# Designing a nanobody against a Flavobacterium DUF4298 protein

The target is a DUF4298 domain-containing protein from Flavobacterium: MEKGDSTMTELIKLLELIKSKITADTDLMWTSYNSVEKLIAEIDLNSKLLENNNQQQSLGFFQHLFAPTGTFQEISMQNGWSDEYLKLASEFDTLYENLINKNL

The starting nanobody, numbered sequentially along its chain like the target: QVQLQESGGGLVQPGGSLRLSCAASGSIFKLNKLGWYRQDPGKGRELVALINYGGRTLYAGSVKGRFTISRDNAKNTVYLEMSSLKPEDTAVYYCNARRPKDEGEPEVFWGQGTQVTVSS

Co-folded model of the target and the binder:
């Protein structure tokens, strides 16, 4: 089995877990998003693009959200799941590195 | 160009206090968010505290009630007053500033980091 296929499956699973933390009541005040619906829609669109070989732009989108200054750390802290987020962000960094190294 | 310089780190006993400072210079007008992050070896940078231009603040749960972020806009300086320090607060502390843009991602600026060590 190729590592990239397993890595993509794990990335999608990670994104689903993050998405499950984002509820209608999620506080976005410190982020650049003004609606949960828009955030979820962008996550869904970019997750679909990952599955359909439009990876580079979508990986950049998620890398931005997972950056230390990105939306996911900000909402996790505002909404009480920052410790879990830090573990997920570490997993994302590993998966991201594996994906970009495979494509080199 | 915005340049950030942290100071005030050091070695302190558990229960002690430190005040970190971050002086901003260069093209610094209207920096939208200022903050402190910390990093343990082998981990990502953890958000500790944010302050916006209007003075609203956000804190990580692990530091709320012990740490205070503030800014002095006249001096272009951000502070982190840390009290009741614990060994788990040991980390390199980084100052961060963000400048909003009309379109695209905000410009992000980092300081070089200052070590805080809490140990007997």
């Amino acid at each position: 089995m190729e590592k990239g296929d397993s890595t993509m499956t794990e990335l999608i699973k990670l994104l689903e877990l993050i998405k499950s933390k984002i509820t209608a009541d999620t506080d976005l005040m410190w982020t650049s998003y003004n609606s949960v619906e828009k955030l979820i829609a962008e996550i869904d669109l970019n997750s679909k693009l990952l599955e359909n070989n439009n990876q580079q732009q979508s990986l950049g989108f998620f890398q931005h959200l997972f950056a230390p200054t990105g939306t996911f750390q900000e909402i996790s802290m505002q909404n009480g799941w920052s410790d879990e987020y830090l573990k997920l962000a570490s997993e994302f960094d590993t998966l991201y590195e594996n994906l970009i190294n495979k494509n080199l | 160009q915005v340049q950030l310089q942290e100071s005030g780190g050091g070695l302190v006993q558990p229960g002690g206090s430190l005040r970190l400072s971050c002086a901003a210079s260069g093209s610094i007008f209207k920096l939208n968010k200022l903050g402190w992050y910390r990093q343990d070896p082998g981990k990502g940078r953890e958000l500790v505290a944010l302050i916006n231009y209007g003075g609203r603040t956000l804190y990580a749960g692990s530091v709320k009630g012990r740490f205070t972020i503030s800014r002095d806009n006249a001096k272009n300086t951000v502070y982190l007053e840390m009290s009741s320090l614990k060994p788990e607060d040991t980390a390199v502390y980084y100052c961060n500033a963000r400048r909003p843009k009309d379109e695209g991602e905000p410009e992000v600026f980092w300081g070089q980091g200052t070590q805080v060590t809490v140990s007997s």

All structures and binding effects described here are computed predictions, and none has been measured in a lab.

1. The R56Y variant is predicted to bind the target much less tightly than the starting design. The binder's R56, in CDR2, only grazes the target's M29 and W30. With tyrosine there, the model cannot place the binder with confidence, so there are no new contacts to compare. A rigid aromatic ring may suit this spot less well than a flexible, positively charged chain. The starting sequence remains the working design.

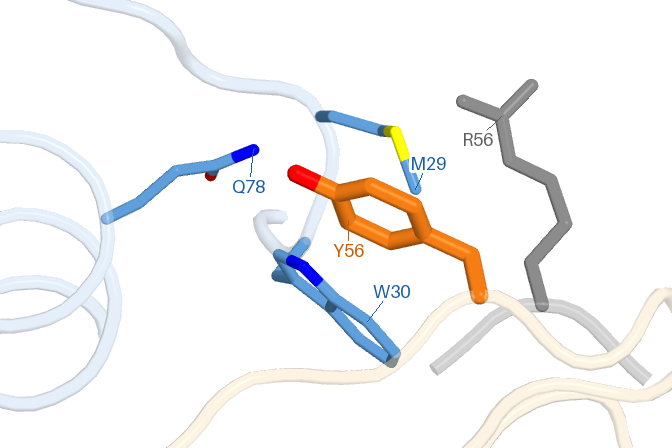
R56Y beside the target's M29, W30 and Q78, with the old side chain in gray, the new one in orange and target residues in blue. The close-ups each come from a single predicted structure, whose polar contacts are dashed; the description keeps to bonds found in a majority of the models.

2. Relative to the working design, L50G makes the predicted interaction weaker. The CDR2 leucine rests against the target's W30, whereas glycine, with no side chain, hardly reaches it. The binder's R56 picks up contact with the target's M29, but that apparently does not make up for the lost hydrophobic cover on the tryptophan. Leucine stays.

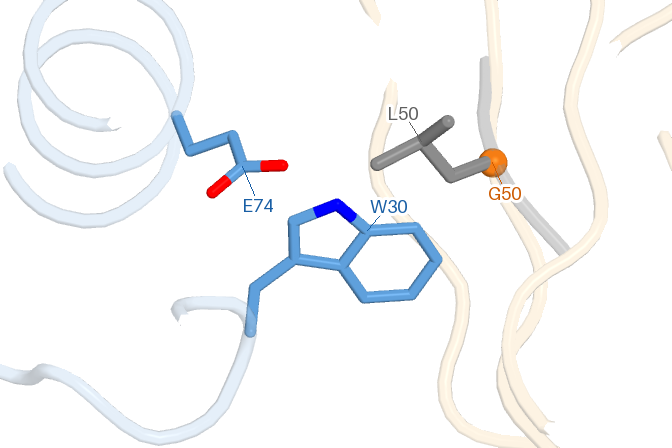
L50G with the target's W30 and E74.

3. Here L50H, N52Y and N96Y together lower predicted binding sharply. In the working design, L50 and N52 both lie against the target's W30, while N96 in CDR3 brushes the target's T69. The variant has no reliable pose. Three new rings could crowd the interface, but the loss cannot be assigned to any one of them, and none is kept.

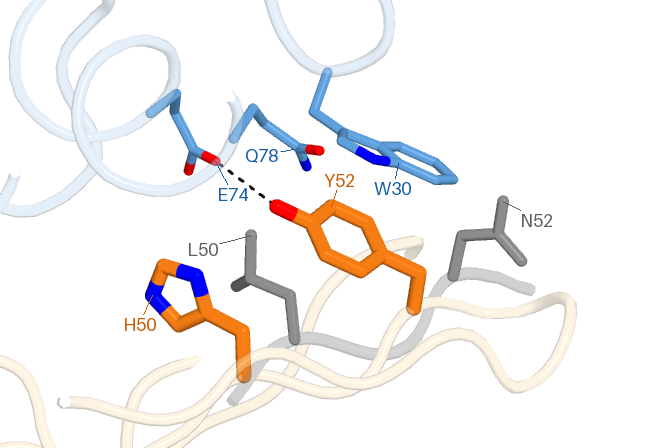
N52Y and L50H near the target's W30, E74 and Q78.

4. According to the structural model, combining F29S, R56I and E105R greatly decreases binding. The binder's F29, in CDR1, has no lasting contact with the target, R56 skims the target's M29 and W30, and E105 in CDR3 leans on the target's H64. The set removes an aromatic ring, drops one positive charge and reverses a negative one. With no trustworthy pose, these effects cannot be separated, and the set is discarded.

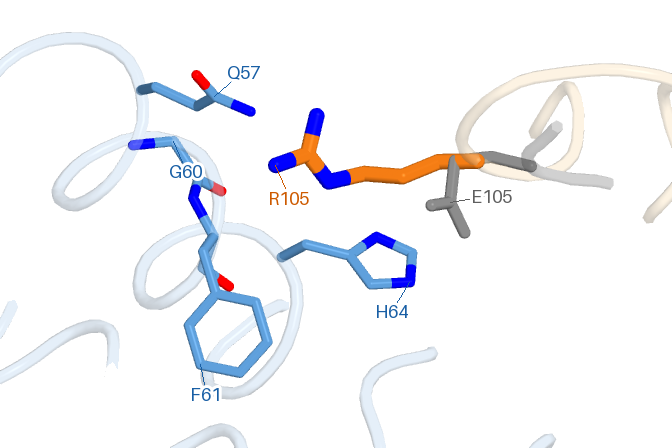
E105R near the target's Q57, G60, F61 and H64.

5. The Y59W variant is expected to bind less tightly than the working design. Tyrosine and tryptophan at this CDR2 position both make only glancing contact with the target's M77. The larger ring adds no packing, and the contacts do not explain why it does worse. The mutation is dropped.

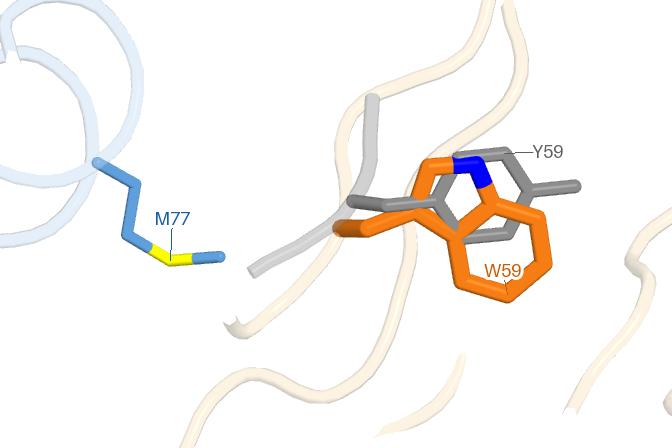
Y59W next to the target's M77.

6. Compared with the working design, N96R makes the modelled interaction far weaker. The binder's N96 sits at the base of CDR3, just within reach of the target's T69, and the arginine variant cannot be positioned reliably. A long, charged side chain may be hard to fit where a small, neutral one sat. The asparagine is retained.

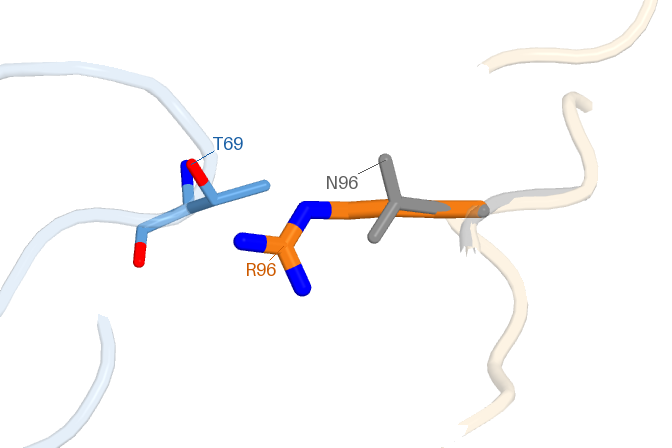
N96R near the target's T69, with the variant laid onto the earlier design's pose.

7. The combination of L58P, R98I and E105L lowers computed binding steeply, so it is set aside. The binder's L58 touches the target's W30, M77 and Q78, and E105 touches its H64. The binder's R98 lies against the target's T69, hydrogen-bonds to that residue's backbone and forms a salt bridge with the target's E74. Isoleucine can supply neither polar interaction, and proline may distort the CDR2 strand. Either could matter, but the variant's pose is too uncertain to say more.

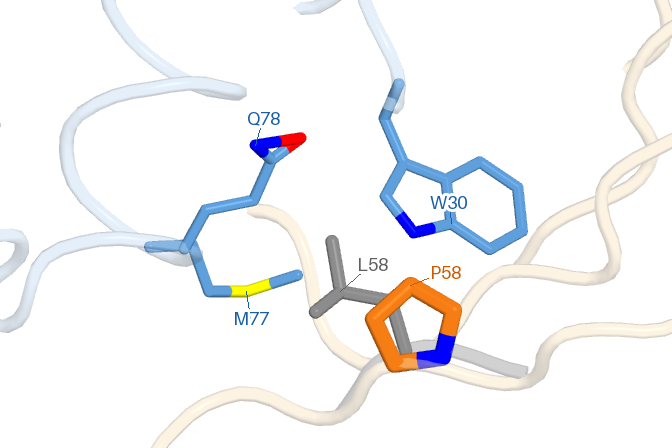
L58P with the target's W30, M77 and Q78, shown on the earlier design's pose.

8. In the structural model, N52W, R56E and V108I together decrease binding by a wide margin. The binder's N52 rests on the target's W30, R56 lies at the fringe of that residue and M29, and V108 in CDR3 grazes the target's T69. No dependable pose emerges. Extra bulk at 52 and charge reversal at 56 are both plausible causes, though neither is tested alone. The working design is unchanged.

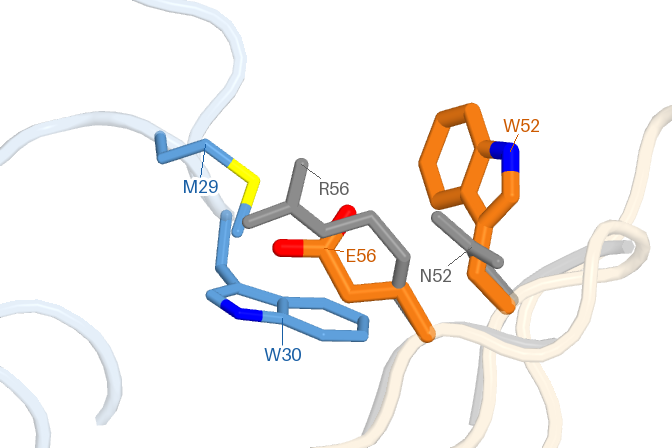
N52W and R56E by the target's M29 and W30, overlaid on the earlier design's pose.

9. The K33G variant is predicted to bind far less tightly than the working design. This CDR1 lysine does three jobs: it lies against the target's W30, donates a hydrogen bond to that residue's backbone and pairs its charge with the target's E74. Glycine has no side chain to do any of them, which probably explains why the model no longer settles on a pose. K33 stays.

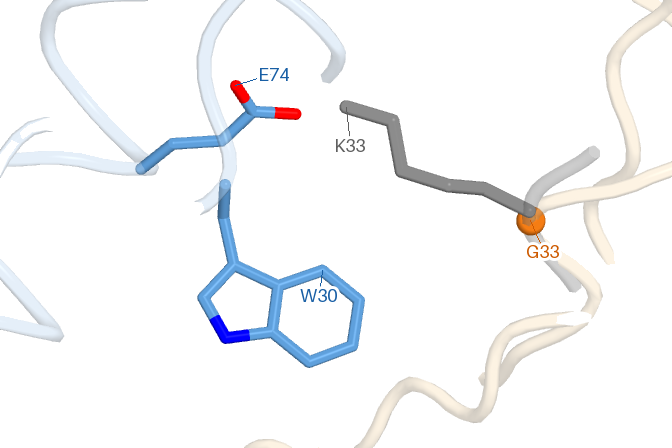
K33G with the target's W30 and E74, placed on the earlier design's pose.

10. Against the working design, I51F makes the predicted interaction much weaker and is not kept. The binder's I51 has only marginal contact with the target's W30, and the phenylalanine variant has no credible placement. In nanobodies this position usually points into the fold, so a larger ring might disturb CDR2 and shift its neighbors L50 and N52.

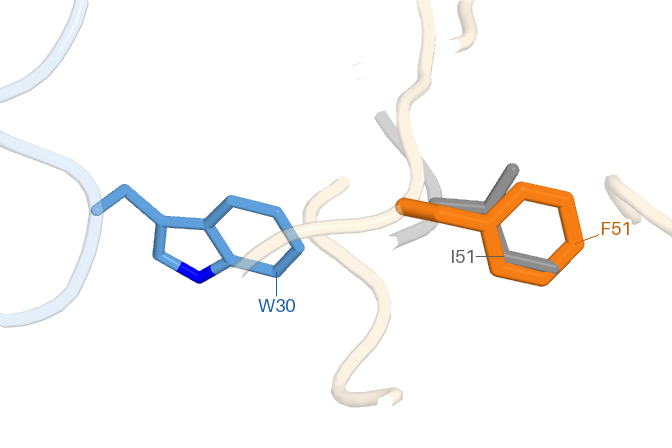
I51F near the target's W30, superimposed on the earlier design's pose.

11. Here R56K raises predicted binding. Where arginine only skimmed the target's M29 and W30, lysine settles against M29. It keeps the positive charge on a slimmer tip, which may let its hydrocarbon stretch lie closer to the methionine. Tyrosine, isoleucine and glutamate all lacked that charge, although the last two came with other mutations. This variant becomes the working design.

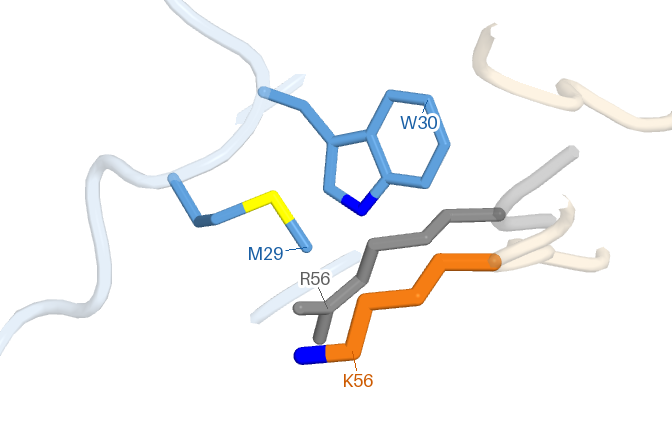
R56K beside the target's M29 and W30.

12. According to the model, P106E increases binding to the target. The CDR3 proline makes no steady contact, but glutamate reaches the target's S32. The binder's nearby E103 also comes to rest on the target's Y33 and N34, with a hydrogen bond to the N34 backbone. Removing proline may free the loop to approach this surface, apparently outweighing the cost of putting a negative charge near the target's E74. P106E joins R56K in the working design.

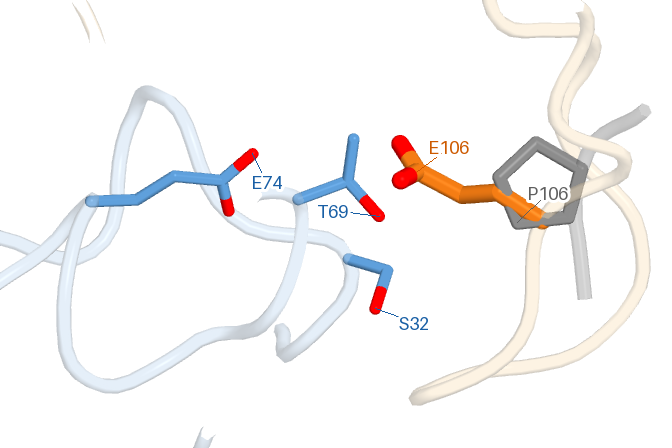
P106E with the target's S32, T69 and E74.

13. The variant carrying I51F, L58N and E106Y is expected to bind much less tightly than the working design. It alters the binder's I51 at the edge of the target's W30, L58 against the target's W30, M77 and Q78, and E106 against the target's S32. The resulting pose is unreliable. I51F was already very costly alone, so this says little about the other two mutations. None is carried forward.

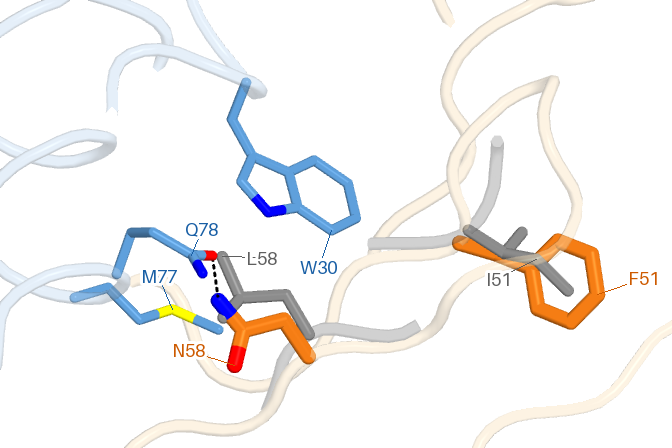
L58N and I51F near the target's W30, M77 and Q78.

14. Relative to the working design, L58A makes the computed interaction stronger. Alanine keeps the contact with the target's W30 but gives up M77 and Q78. Elsewhere, the binder's L50 now reaches the target's M77, and L47 reaches its E74. There are losses too: K56 no longer rests on the target's W30, and E103 loses its contact with the target's Y33 and its hydrogen bond to N34. The smaller side chain may let neighboring leucines sit closer to the target's helix. L58A is carried forward.

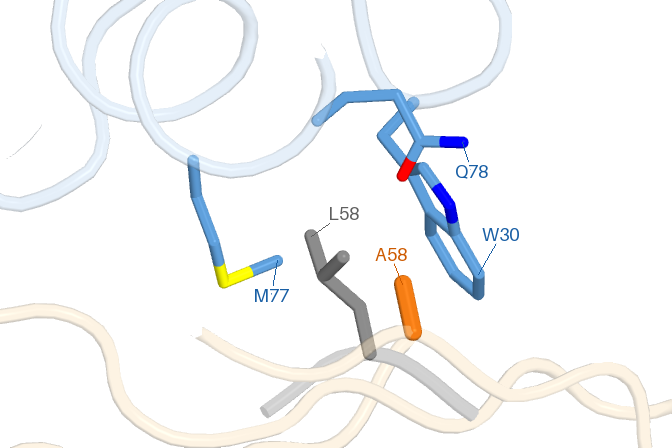
L58A with the target's W30, M77 and Q78.

15. Here G104P keeps predicted binding about steady. Neither glycine nor proline at this CDR3 position holds a lasting contact with the target. Proline restricts the backbone much more than glycine does, so this part of the loop seems to tolerate stiffening without benefiting from it. The working design keeps G104.

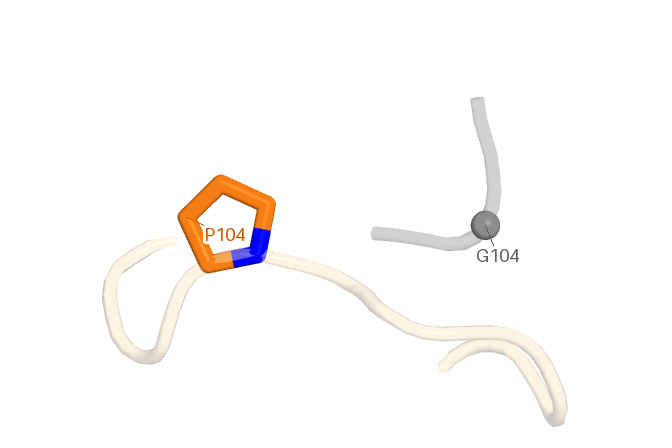
G104P, with the old binder laid onto the new pose and no target residue close enough to draw.

16. In the structural model, R98Y decreases binding substantially. Tyrosine still lies against the target's T69, and the binder's V108 gains contact there as well. However, arginine's hydrogen bond to the T69 backbone and its salt bridge with the target's E74 both disappear. Packing alone seems a poor substitute for those polar interactions, a reading that also fits the earlier variant containing R98I. Arginine stays.

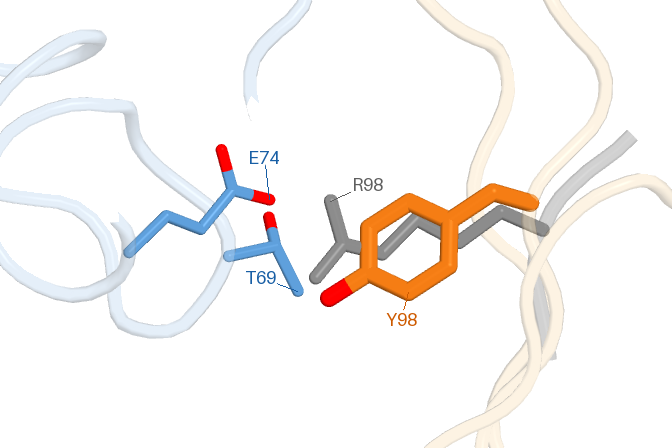
R98Y beside the target's T69 and E74.

17. The variant combining F29S, L31F and Y59R is predicted to bind more tightly than the working design. The binder's CDR1 positions 29 and 31 have no steady target contact before or after, and arginine at 59 grazes the target's M77 just as tyrosine did. The contacts therefore do not explain the gain, and no single mutation can be credited. All three enter the working design.

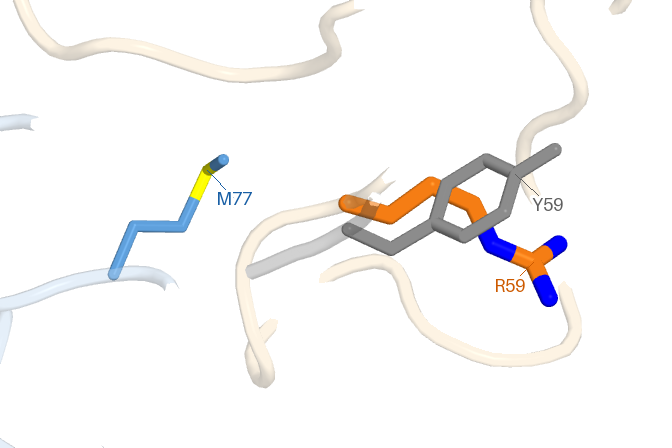
Y59R next to the target's M77.

18. Compared with the working design, L50P makes the modelled interaction far weaker. By now the binder's L50 touches both W30 and M77 on the target, while the proline variant yields no convincing pose. Proline shortens the side chain and removes a backbone hydrogen-bond donor from the strand, so both packing and local structure may suffer. Leucine is retained.

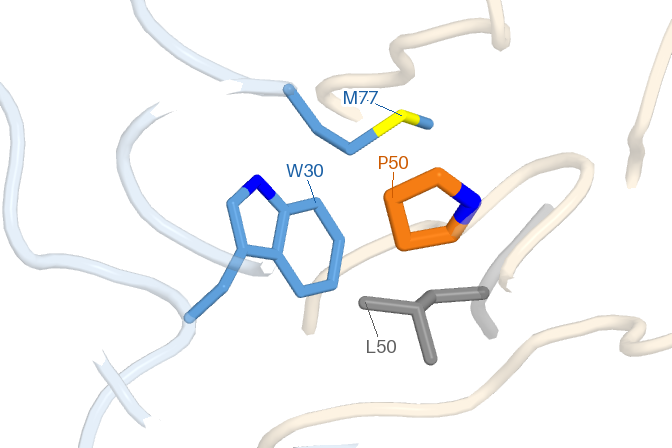
L50P with the target's W30 and M77.

The best design overall is variant 17, which carries F29S, L31F, R56K, L58A, Y59R and P106E. It is predicted to bind far better than the starting nanobody, and its interface is modelled with confidence.

Its sequence is: QVQLQESGGGLVQPGGSLRLSCAASGSISKFNKLGWYRQDPGKGRELVALINYGGKTARAGSVKGRFTISRDNAKNTVYLEMSSLKPEDTAVYYCNARRPKDEGEEEVFWGQGTQVTVSS

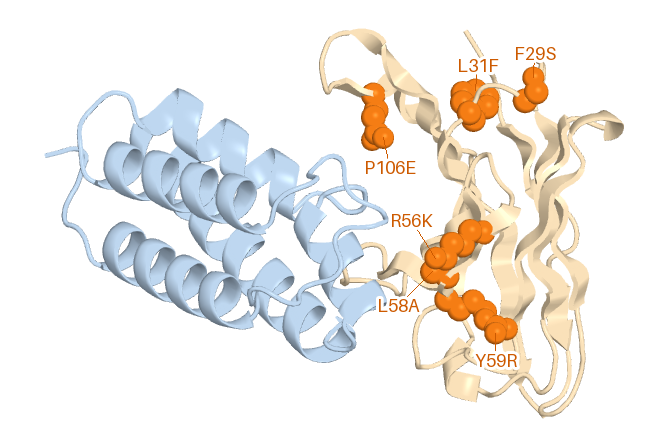
The whole final complex, with the target in pale blue, the binder in pale orange and side chains that differ from the start as orange spheres.

So what does this target want from a binder? The predictions favor long, positively charged side chains at binder positions 33 and 98. K33 and R98 each form a salt bridge with the target's E74 and a hydrogen bond to a target loop backbone, at W30 and T69 respectively. Replacing either one alone carries a large predicted cost.

Around the target's W30, the predictions favor close packing from side chains of modest size: leucine at binder position 50, asparagine at 52 and alanine at 58, with lysine at 56 against the target's M29. Smaller is not always better, since trimming position 58 helps while stripping position 50 hurts.

The binder's framework carries the rest. Y37, R45 and W110 cover the target's P68, and W110 also reaches its T69. The backbones of R45 and L47 hydrogen-bond to the target's Q73, L47 and A60 meet its M77, and E46 touches its L86. These positions are never mutated, so only their modelled contacts argue for keeping them. Glutamate at 106 and the trio of S29, F31 and R59 are also favored, though none is a main contact in the final complex.

The predictions argue against glycine or proline at binder position 50, aromatic replacements at 51, 56 and 98, tryptophan at 59 and arginine at 96. Several of those positions hardly touch the target, so a light contact should not be read as room for a bigger side chain.